The target is a YhbY-family RNA-binding protein from Anaerococcus: MLTGKQRAFLKQEAHDFKPIINIGKFSVTDDLIKAIDEALQARELIKIKILNNNMDDQDEIIDTIIEKTSSEFISHLGSIFTLYRKNDDNKYGL

The starting design was a 63-residue minibinder: SKKQEQIKAVQSIIDAIDIMSDINDKEAKAESGHLNAKHRRITDPLLHMLEIAMKELKKIKAQ

Here is the predicted structure of the unmutated complex.
Amino acid sequence: MLTGKQRAFLKQEAHDFKPIINIGKFSVTDDLIKAIDEALQARELIKIKILNNNMDDQDEIIDTIIEKTSSEFISHLGSIFTLYRKNDDNKYGL
Amino acid sequence: SKKQEQIKAVQSIIDAIDIMSDINDKEAKAESGHLNAKHRRITDPLLHMLEIAMKELKKIKAQ
Repeated sequence: MLTGKQRAFLKQEAHDFKPIINIGKFSVTDDLIKAIDEALQARELIKIKILNNNMDDQDEIIDTIIEKTSSEFISHLGSIFTLYRKNDDNKYGL
Repeated sequence: SKKQEQIKAVQSIIDAIDIMSDINDKEAKAESGHLNAKHRRITDPLLHMLEIAMKELKKIKAQ
């Protein structure tokens, strides 16, 4: 698992990232999980935005996504959360 | 030296916060298999404190 220092490093690396995936009114679907899995595989570190038209509990959304993608939680600010999953490229050297 | 003493002190704080983060992560994994909402509430302030301490360490080393 990530150390606190590794998590802080990744949060700083993601500071200026824009969300590449939006979660709309249909919430967590199989297609969404597939999109997140592919994004994590391609980039390792991503931001996801939960749109205003989603009425679900944001923590429940985050829990479900972490479980289904086996990703690491980095941070959650407002409606945007950051996930990490190392791939074979190990872009962040972790 | 004063600079060296400050570095050691701030590094000790960073190490302590890092240990607390590891304990919290292990408890979350044992409870639910992942960093769940309850433990994310502990992670966020620990991470904030760690960012502050790491920034201070960098500043002292640059002096």

The site had two oppositely charged sides. Near the target's N-terminus, Lys5, Arg7 and Lys11 surrounded the small residues Gly4 and Ala8. On the other side, target Asp59 and Asp63 lay beside hydrophobic Ile62, Ile66 and Phe73. The starting binder met the basic side with carboxylates from both helices and with Leu47 and Leu50, and the acidic side with His34, Arg40 and Arg41.

All structures and binding outcomes here came from computation, and none was measured. Each variant was made from the best design so far, called the reference, and compared with it. Residues belong to the binder unless marked as the target's.

## Variant 1: Leu35, Leu50 and Glu51

With Leu35 to Phe, Leu50 to Phe and Glu51 to Leu, binding was expected to fall far below that of the starting design. Loop residue Leu35 had rested on target Phe73, while in helix 2, Leu50 had covered target Gly4, Lys5 and Ala8 and Glu51 had paired with target Lys11. The variant could not be placed reliably, so crowding by the rings was only a possible cause.

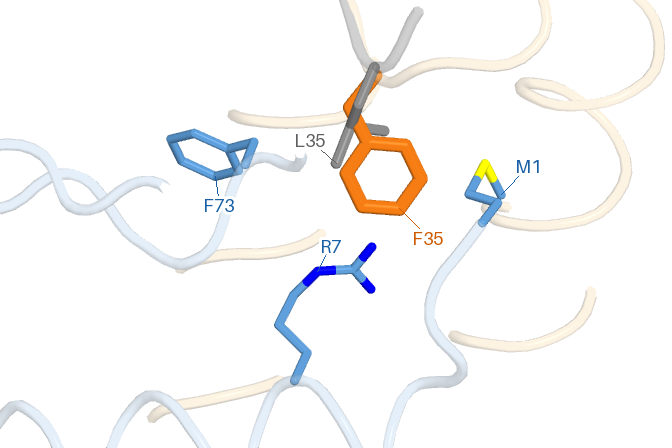
Leu35 to Phe near target Met1, Arg7 and Phe73, with the old side chain gray, the new one orange and target residues blue. Dashes in these pictures mark polar contacts in a single prediction; the discussion ignores those that don't recur across predictions.

## Variant 2: Gln11 and Thr43

Our calculations indicated that Gln11 to Glu with Thr43 to Asp strongly favored complex formation. In helix 2, Thr43 had only grazed target Arg7, whereas Asp43 formed a salt bridge with it. Glu11 in helix 1 held no lasting contact, making that bridge the likelier cause, although neither substitution was tested alone. Leu35 also gained packing on target Met1 and Arg7, while Asp18 lost its hydrogen bonds to the target backbone. Both substitutions entered the reference.

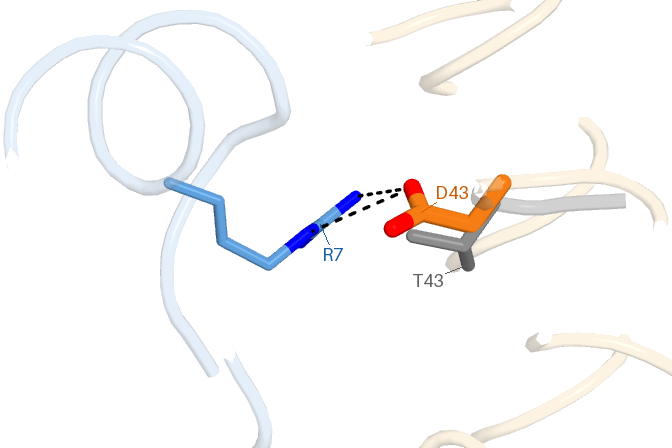
Thr43 to Asp beside target Arg7.

## Variant 3: Asp18, Arg41 and Leu50

Relative to the reference, Asp18 to Glu, Arg41 to Leu and Leu50 to Asn made the predicted interaction much weaker. Asp18 in helix 1 had paired with target Lys5, Arg41 in helix 2 with target Asp59, and Leu50 had lain against target Gly4. No replacement kept a steady contact, not even Glu18, which preserved the charge.

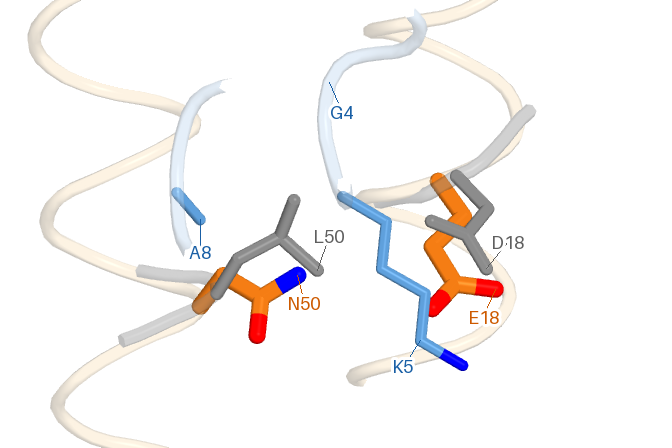
Leu50 to Asn and Asp18 to Glu near target Gly4, Lys5 and Ala8.

## Variant 4: Ile14 and Leu47

After Ile14 to Trp and Leu47 to Trp, binding was expected to drop sharply. Ile14 in helix 1 had brushed target Lys5, and Leu47 had fitted against target Gly4, Arg7 and Ala8. No dependable complex emerged, perhaps because an indole at position 47 was too bulky to lie so close to the target helix.

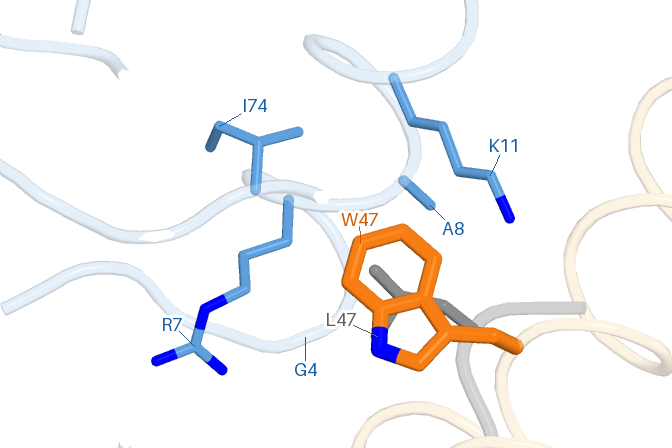
Leu47 to Trp among target Gly4, Arg7, Ala8, Lys11 and Ile74.

## Variant 5: Lys29 and Leu35

The calculations indicated that Lys29 to Ile with Leu35 to Tyr strongly disfavored the complex. Ile29 in helix 1 settled against target Met1, and Tyr35 hydrogen-bonded to target Arg7 but left target Phe73. Neighboring His34 lost its hydrogen bond to target Asp63. The loop's original contacts may have been worth more than the new ones.

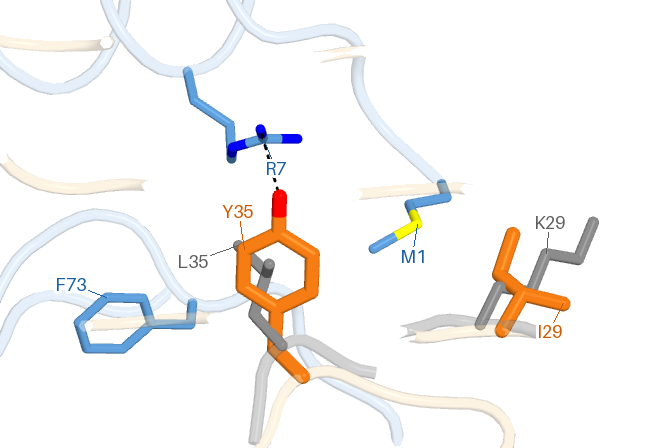
Leu35 to Tyr and Lys29 to Ile near target Met1, Arg7 and Phe73.

## Variant 6: Ser21, His34 and Arg41

Ser21 to Asp, His34 to Leu and Arg41 to Lys made the modelled interaction much weaker. Asp21 in helix 1 gained a salt bridge to target Arg7 and a hydrogen bond to the backbone of target Gly4. However, Leu34 gave up target Asp63 and Ile66, Lys41 lost target Asp59, and Leu35 slipped off target Met1 and Phe73. These losses apparently outweighed the gains on the basic side.

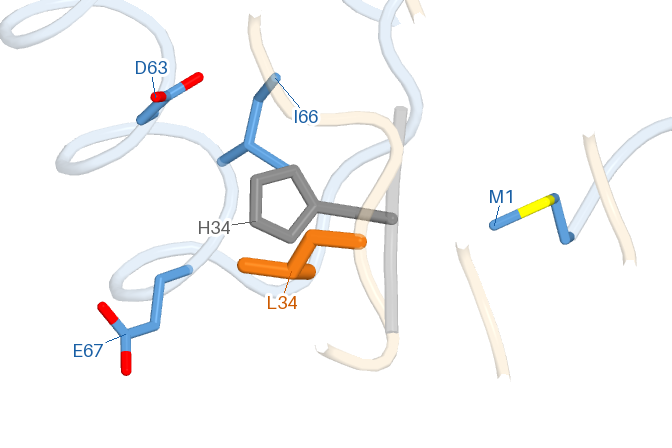
His34 to Leu near target Asp63, Ile66 and Glu67.

## Variant 7: Asp18 and Arg40

With Asp18 to Gln and Arg40 to Lys, binding was expected to decrease greatly. From helix 2, Arg40 had bridged target Asp59 and Asp63, hydrogen-bonded to the backbone of the former, and lain against target Ile62 and Phe73. Lys40 kept only target Asp63 and Phe73, plausibly because one amino group cannot span as many partners as a guanidinium. Gln18 also traded a salt bridge with target Lys5 for a backbone hydrogen bond.

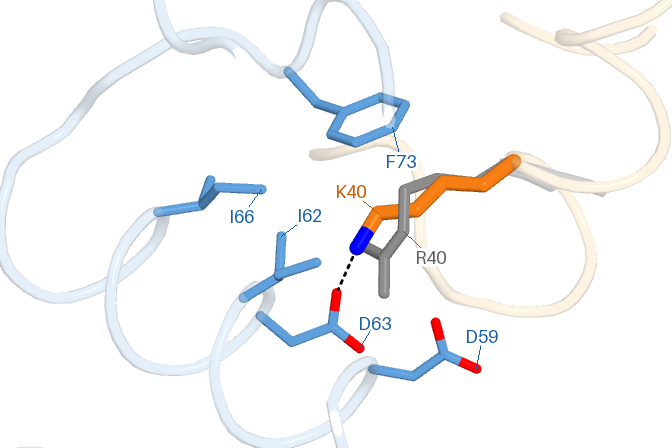
Arg40 to Lys among target Asp59, Ile62, Asp63 and Phe73.

## Variant 8: Asp25 and Glu51

Our calculations indicated that Asp25 to Glu with Glu51 to Phe disfavored complex formation. Glu25 in helix 1 still paired with target Arg7, but its longer side chain came close to the like charge of target Glu72. Phe51 touched target Gln12 and lost the bridge to target Lys11. Either change could have contributed.

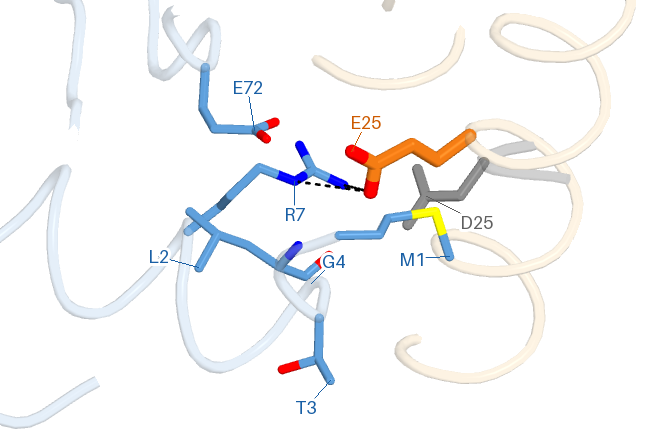
Asp25 to Glu near target Met1, Arg7 and Glu72.

## Variant 9: Arg40, Leu47 and Leu50

Relative to the reference, Arg40 to Gln, Leu47 to Phe and Leu50 to Glu weakened the predicted interaction. The binder shifted, with Gln40 leaving the target's aspartates for the backbone of target His76. Phe47 lay on target Gly4, Lys5 and Ala8, and Glu50 paired with that lysine. The new arrangement lacked the links from Asp25 to target Arg7 and from His34 to target Asp63.

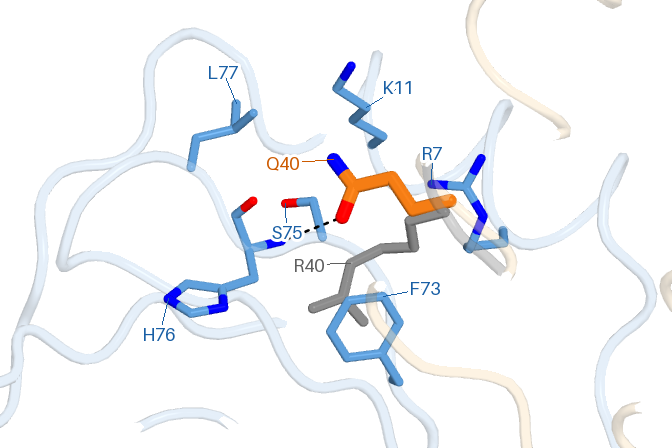
Arg40 to Gln near target Arg7, Phe73, Ser75 and His76, with the old binder laid onto the new pose.

## Variant 10: Arg40 and Arg41

Once Arg40 to Ile and Arg41 to Tyr were introduced, binding was expected to fall steeply. Both arginines had formed salt bridges on the target's acidic side. Removing their charges may explain why no trustworthy binding mode was found.

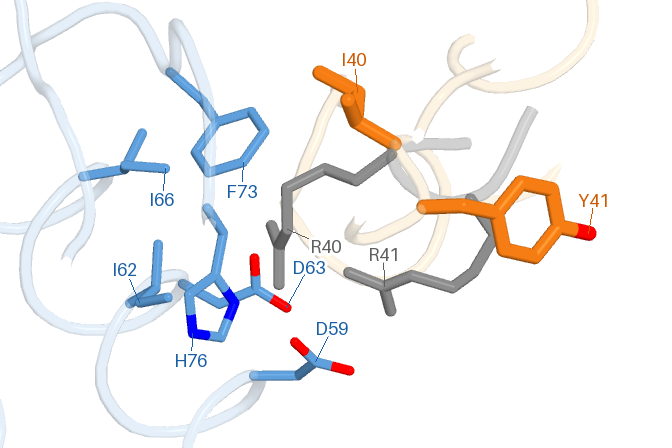
Arg40 to Ile and Arg41 to Tyr near target Asp59, Asp63 and Phe73.

## Variant 11: Asp25, Ala37 and Arg40

In the calculations, Asp25 to Tyr, Ala37 to Tyr and Arg40 to Glu strongly disfavored the complex. They removed a charge partner of target Arg7, added bulk where helix 2 had met target Asp59, and reversed the charge facing the target's aspartates. Repulsion was plausible, but the placement was too uncertain to interpret.

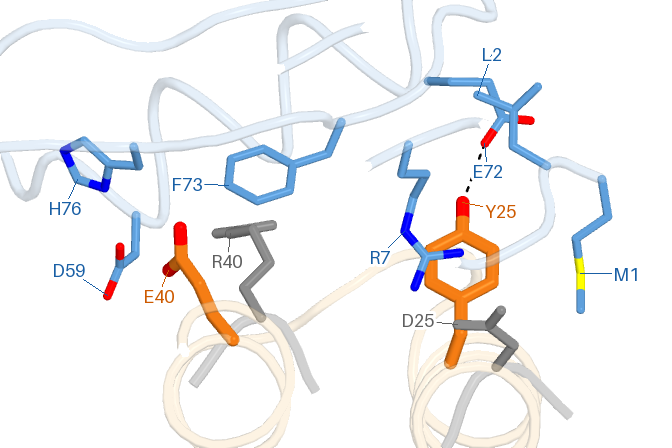
Arg40 to Glu and Asp25 to Tyr near target Arg7, Asp59, Glu72 and Phe73.

## Variant 12: Arg40 and Leu47

Arg40 to Lys with Leu47 to Gly made the computed interaction much weaker. Lys40 again missed target Asp59 and Ile62, and His34 again lost its bond to target Asp63. Without a side chain, Gly47 only skimmed target Ala8 and Lys11, and it may also have loosened helix 2.

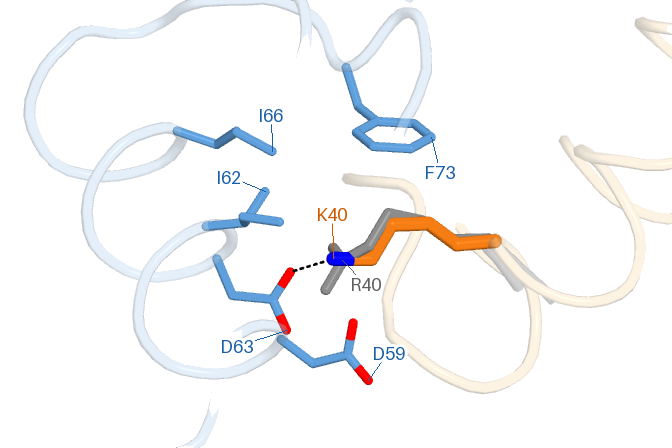
Arg40 to Lys beside target Asp59, Ile62, Asp63 and Phe73.

## Variant 13: Ile14, Arg41 and Leu47

With Ile14 to Tyr, Arg41 to His and Leu47 to Glu, expected binding fell far below the reference. The model offered no reliable contacts to inspect. One possible cost was placing a carboxylate where leucine had covered target Gly4 and Ala8, a small nonpolar patch amid the positive charges.

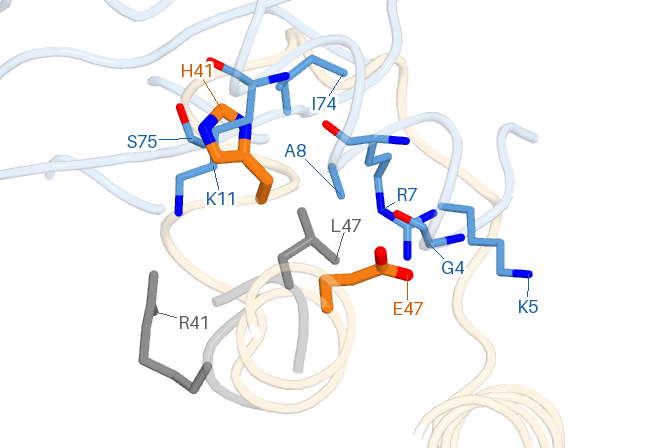
Leu47 to Glu and Arg41 to His, laid onto the earlier design's pose, with target Gly4, Arg7, Ala8 and Lys11.

## Variant 14: Arg40 and Leu50

Our calculations indicated that Arg40 to Lys with Leu50 to Ile strongly disfavored complex formation. Although both changes were conservative, the binder's position became uncertain. Lysine had already failed to reproduce arginine's network around target Asp59, and branched isoleucine may have fitted less well over target Gly4.

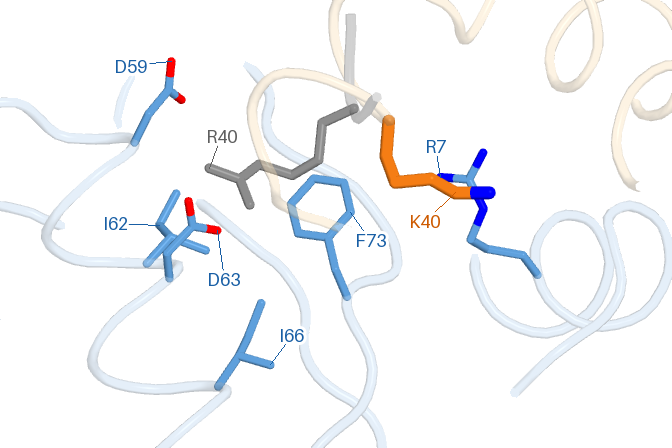
Arg40 to Lys near target Arg7, Asp59, Asp63 and Phe73.

## Variant 15: Ala16, Ser32 and His34

Relative to the reference, Ala16 to Val, Ser32 to Gly and His34 to Lys made the predicted interaction much weaker. Lys34 kept target Ile66 but lost target Asp63 and Glu67 despite its complementary charge, and Leu35 left target Phe73. Positions 16 and 32 had no steady target contact before or after, though their substitutions could have destabilized helix 1.

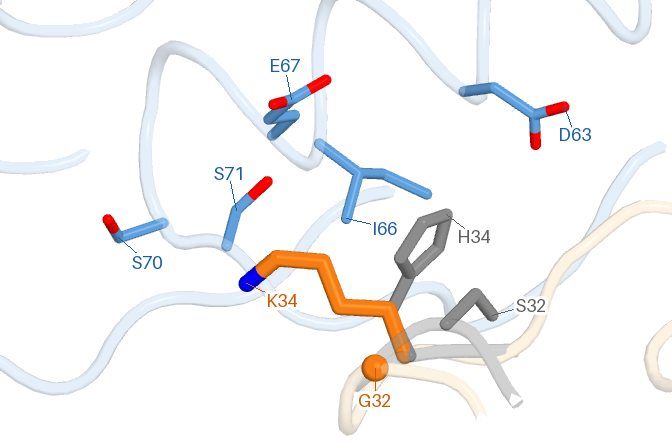
His34 to Lys and Ser32 to Gly near target Asp63, Ile66 and Glu67.

## Variant 16: His34 and Leu47

After His34 to Lys and Leu47 to Asp, binding was expected to decrease greatly. The changes removed the imidazole bonded to target Asp63 and put a charge where leucine had met target Gly4, Arg7 and Ala8. No credible complex formed in the model, and the two effects could not be separated.

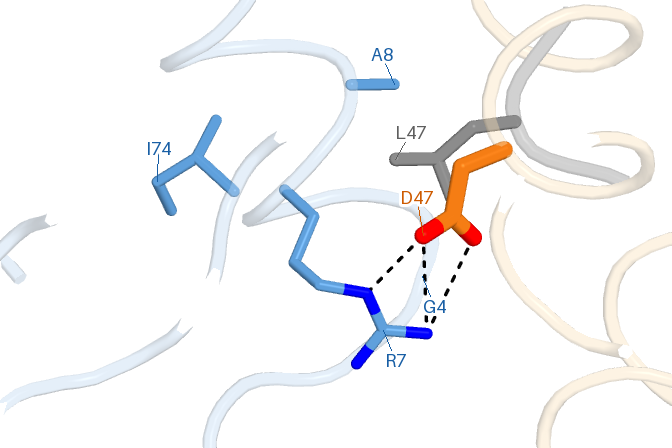
Leu47 to Asp near target Gly4, Arg7, Ala8 and Ile74.

## Variant 17: Asp22, Asp44 and Leu47

The calculations indicated that Asp22 to Glu, Asp44 to Ser and Leu47 to Val favored complex formation. Val47 released target Gly4 but stayed on target Arg7 and Ala8, and Met54 now reached target Lys5. Asp44 had only brushed target Lys11, and neither Ser44 in helix 2 nor Glu22 in helix 1 held a steady contact. The smaller valine may have let helix 2 settle better, but the contacts did not single out a cause. All three substitutions entered the reference.

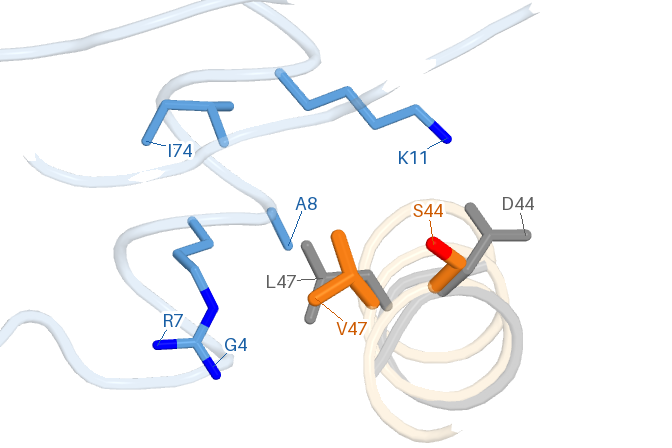
Leu47 to Val and Asp44 to Ser near target Gly4, Arg7, Ala8 and Lys11.

## Variant 18: Arg41 and Lys58

Relative to the new reference, Arg41 to His with Lys58 to Arg left the predicted interaction about as strong. His41 lost the bridge to target Asp59, Leu35 left target Phe73, and Arg58, late in helix 2, merely grazed target Gln12. Neither lost contact therefore seemed essential in this setting. The substitutions were not kept.

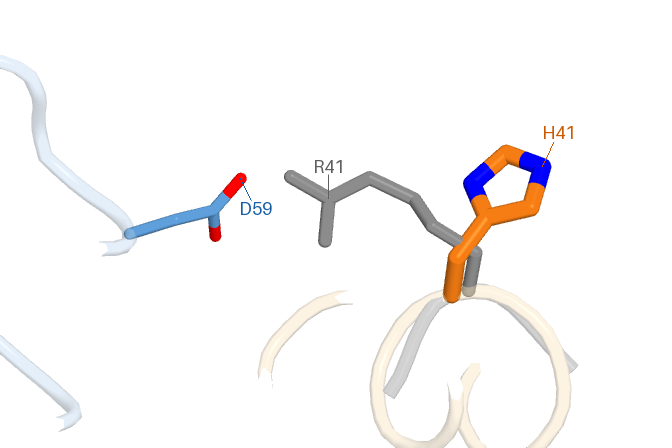
Arg41 to His beside target Asp59.

## The resulting design

The best design overall was variant 17: SKKQEQIKAVESIIDAIDIMSEINDKEAKAESGHLNAKHRRIDSPLVHMLEIAMKELKKIKAQ

It carried Gln11 to Glu, Asp22 to Glu, Thr43 to Asp, Asp44 to Ser and Leu47 to Val. Its interface was modelled with confidence, and it was predicted to bind far better than the starting design.

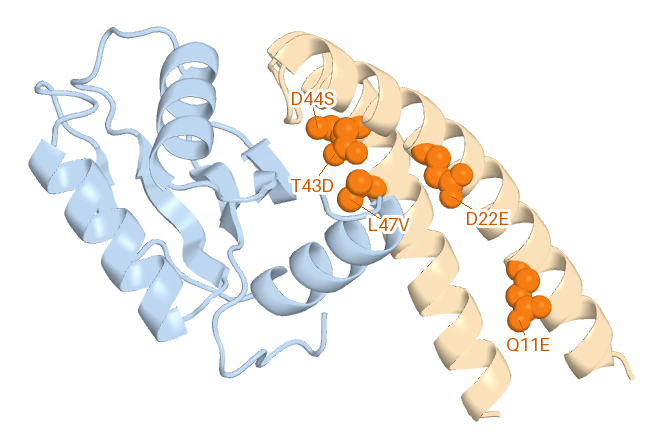
The final complex, with the target pale blue, the binder pale orange and side chains that differ from the start as orange spheres.

## What this target wants from a binder

On the target's acidic side, the predictions favored arginine at position 40, spanning target Asp59 and Asp63 while lying on target Ile62 and Phe73. In the adjoining loop they favored histidine at 34, combining a hydrogen bond with packing, and leucine at 35 against target Met1, Arg7 and Phe73. Every variant that altered these positions fared worse, though always alongside other substitutions. Arg41 appeared more replaceable.

On the basic side, the predictions favored short carboxylates at 25 and 43 around target Arg7, Asp18 beside target Lys5, and Glu51 paired with target Lys11. The patch around target Gly4 and Ala8 suited nonaromatic, hydrophobic side chains: valine or leucine at 47, leucine at 50 and methionine at 54.

The same results argued against lysine as a stand-in at 34 or 40, aromatic rings at 35, 47 or 50, acids or glycine at 47, and a longer acid at 25 that approaches target Glu72. New contacts on the basic side did not rescue predicted binding when His34 or Arg40 lost its hold on the acidic side.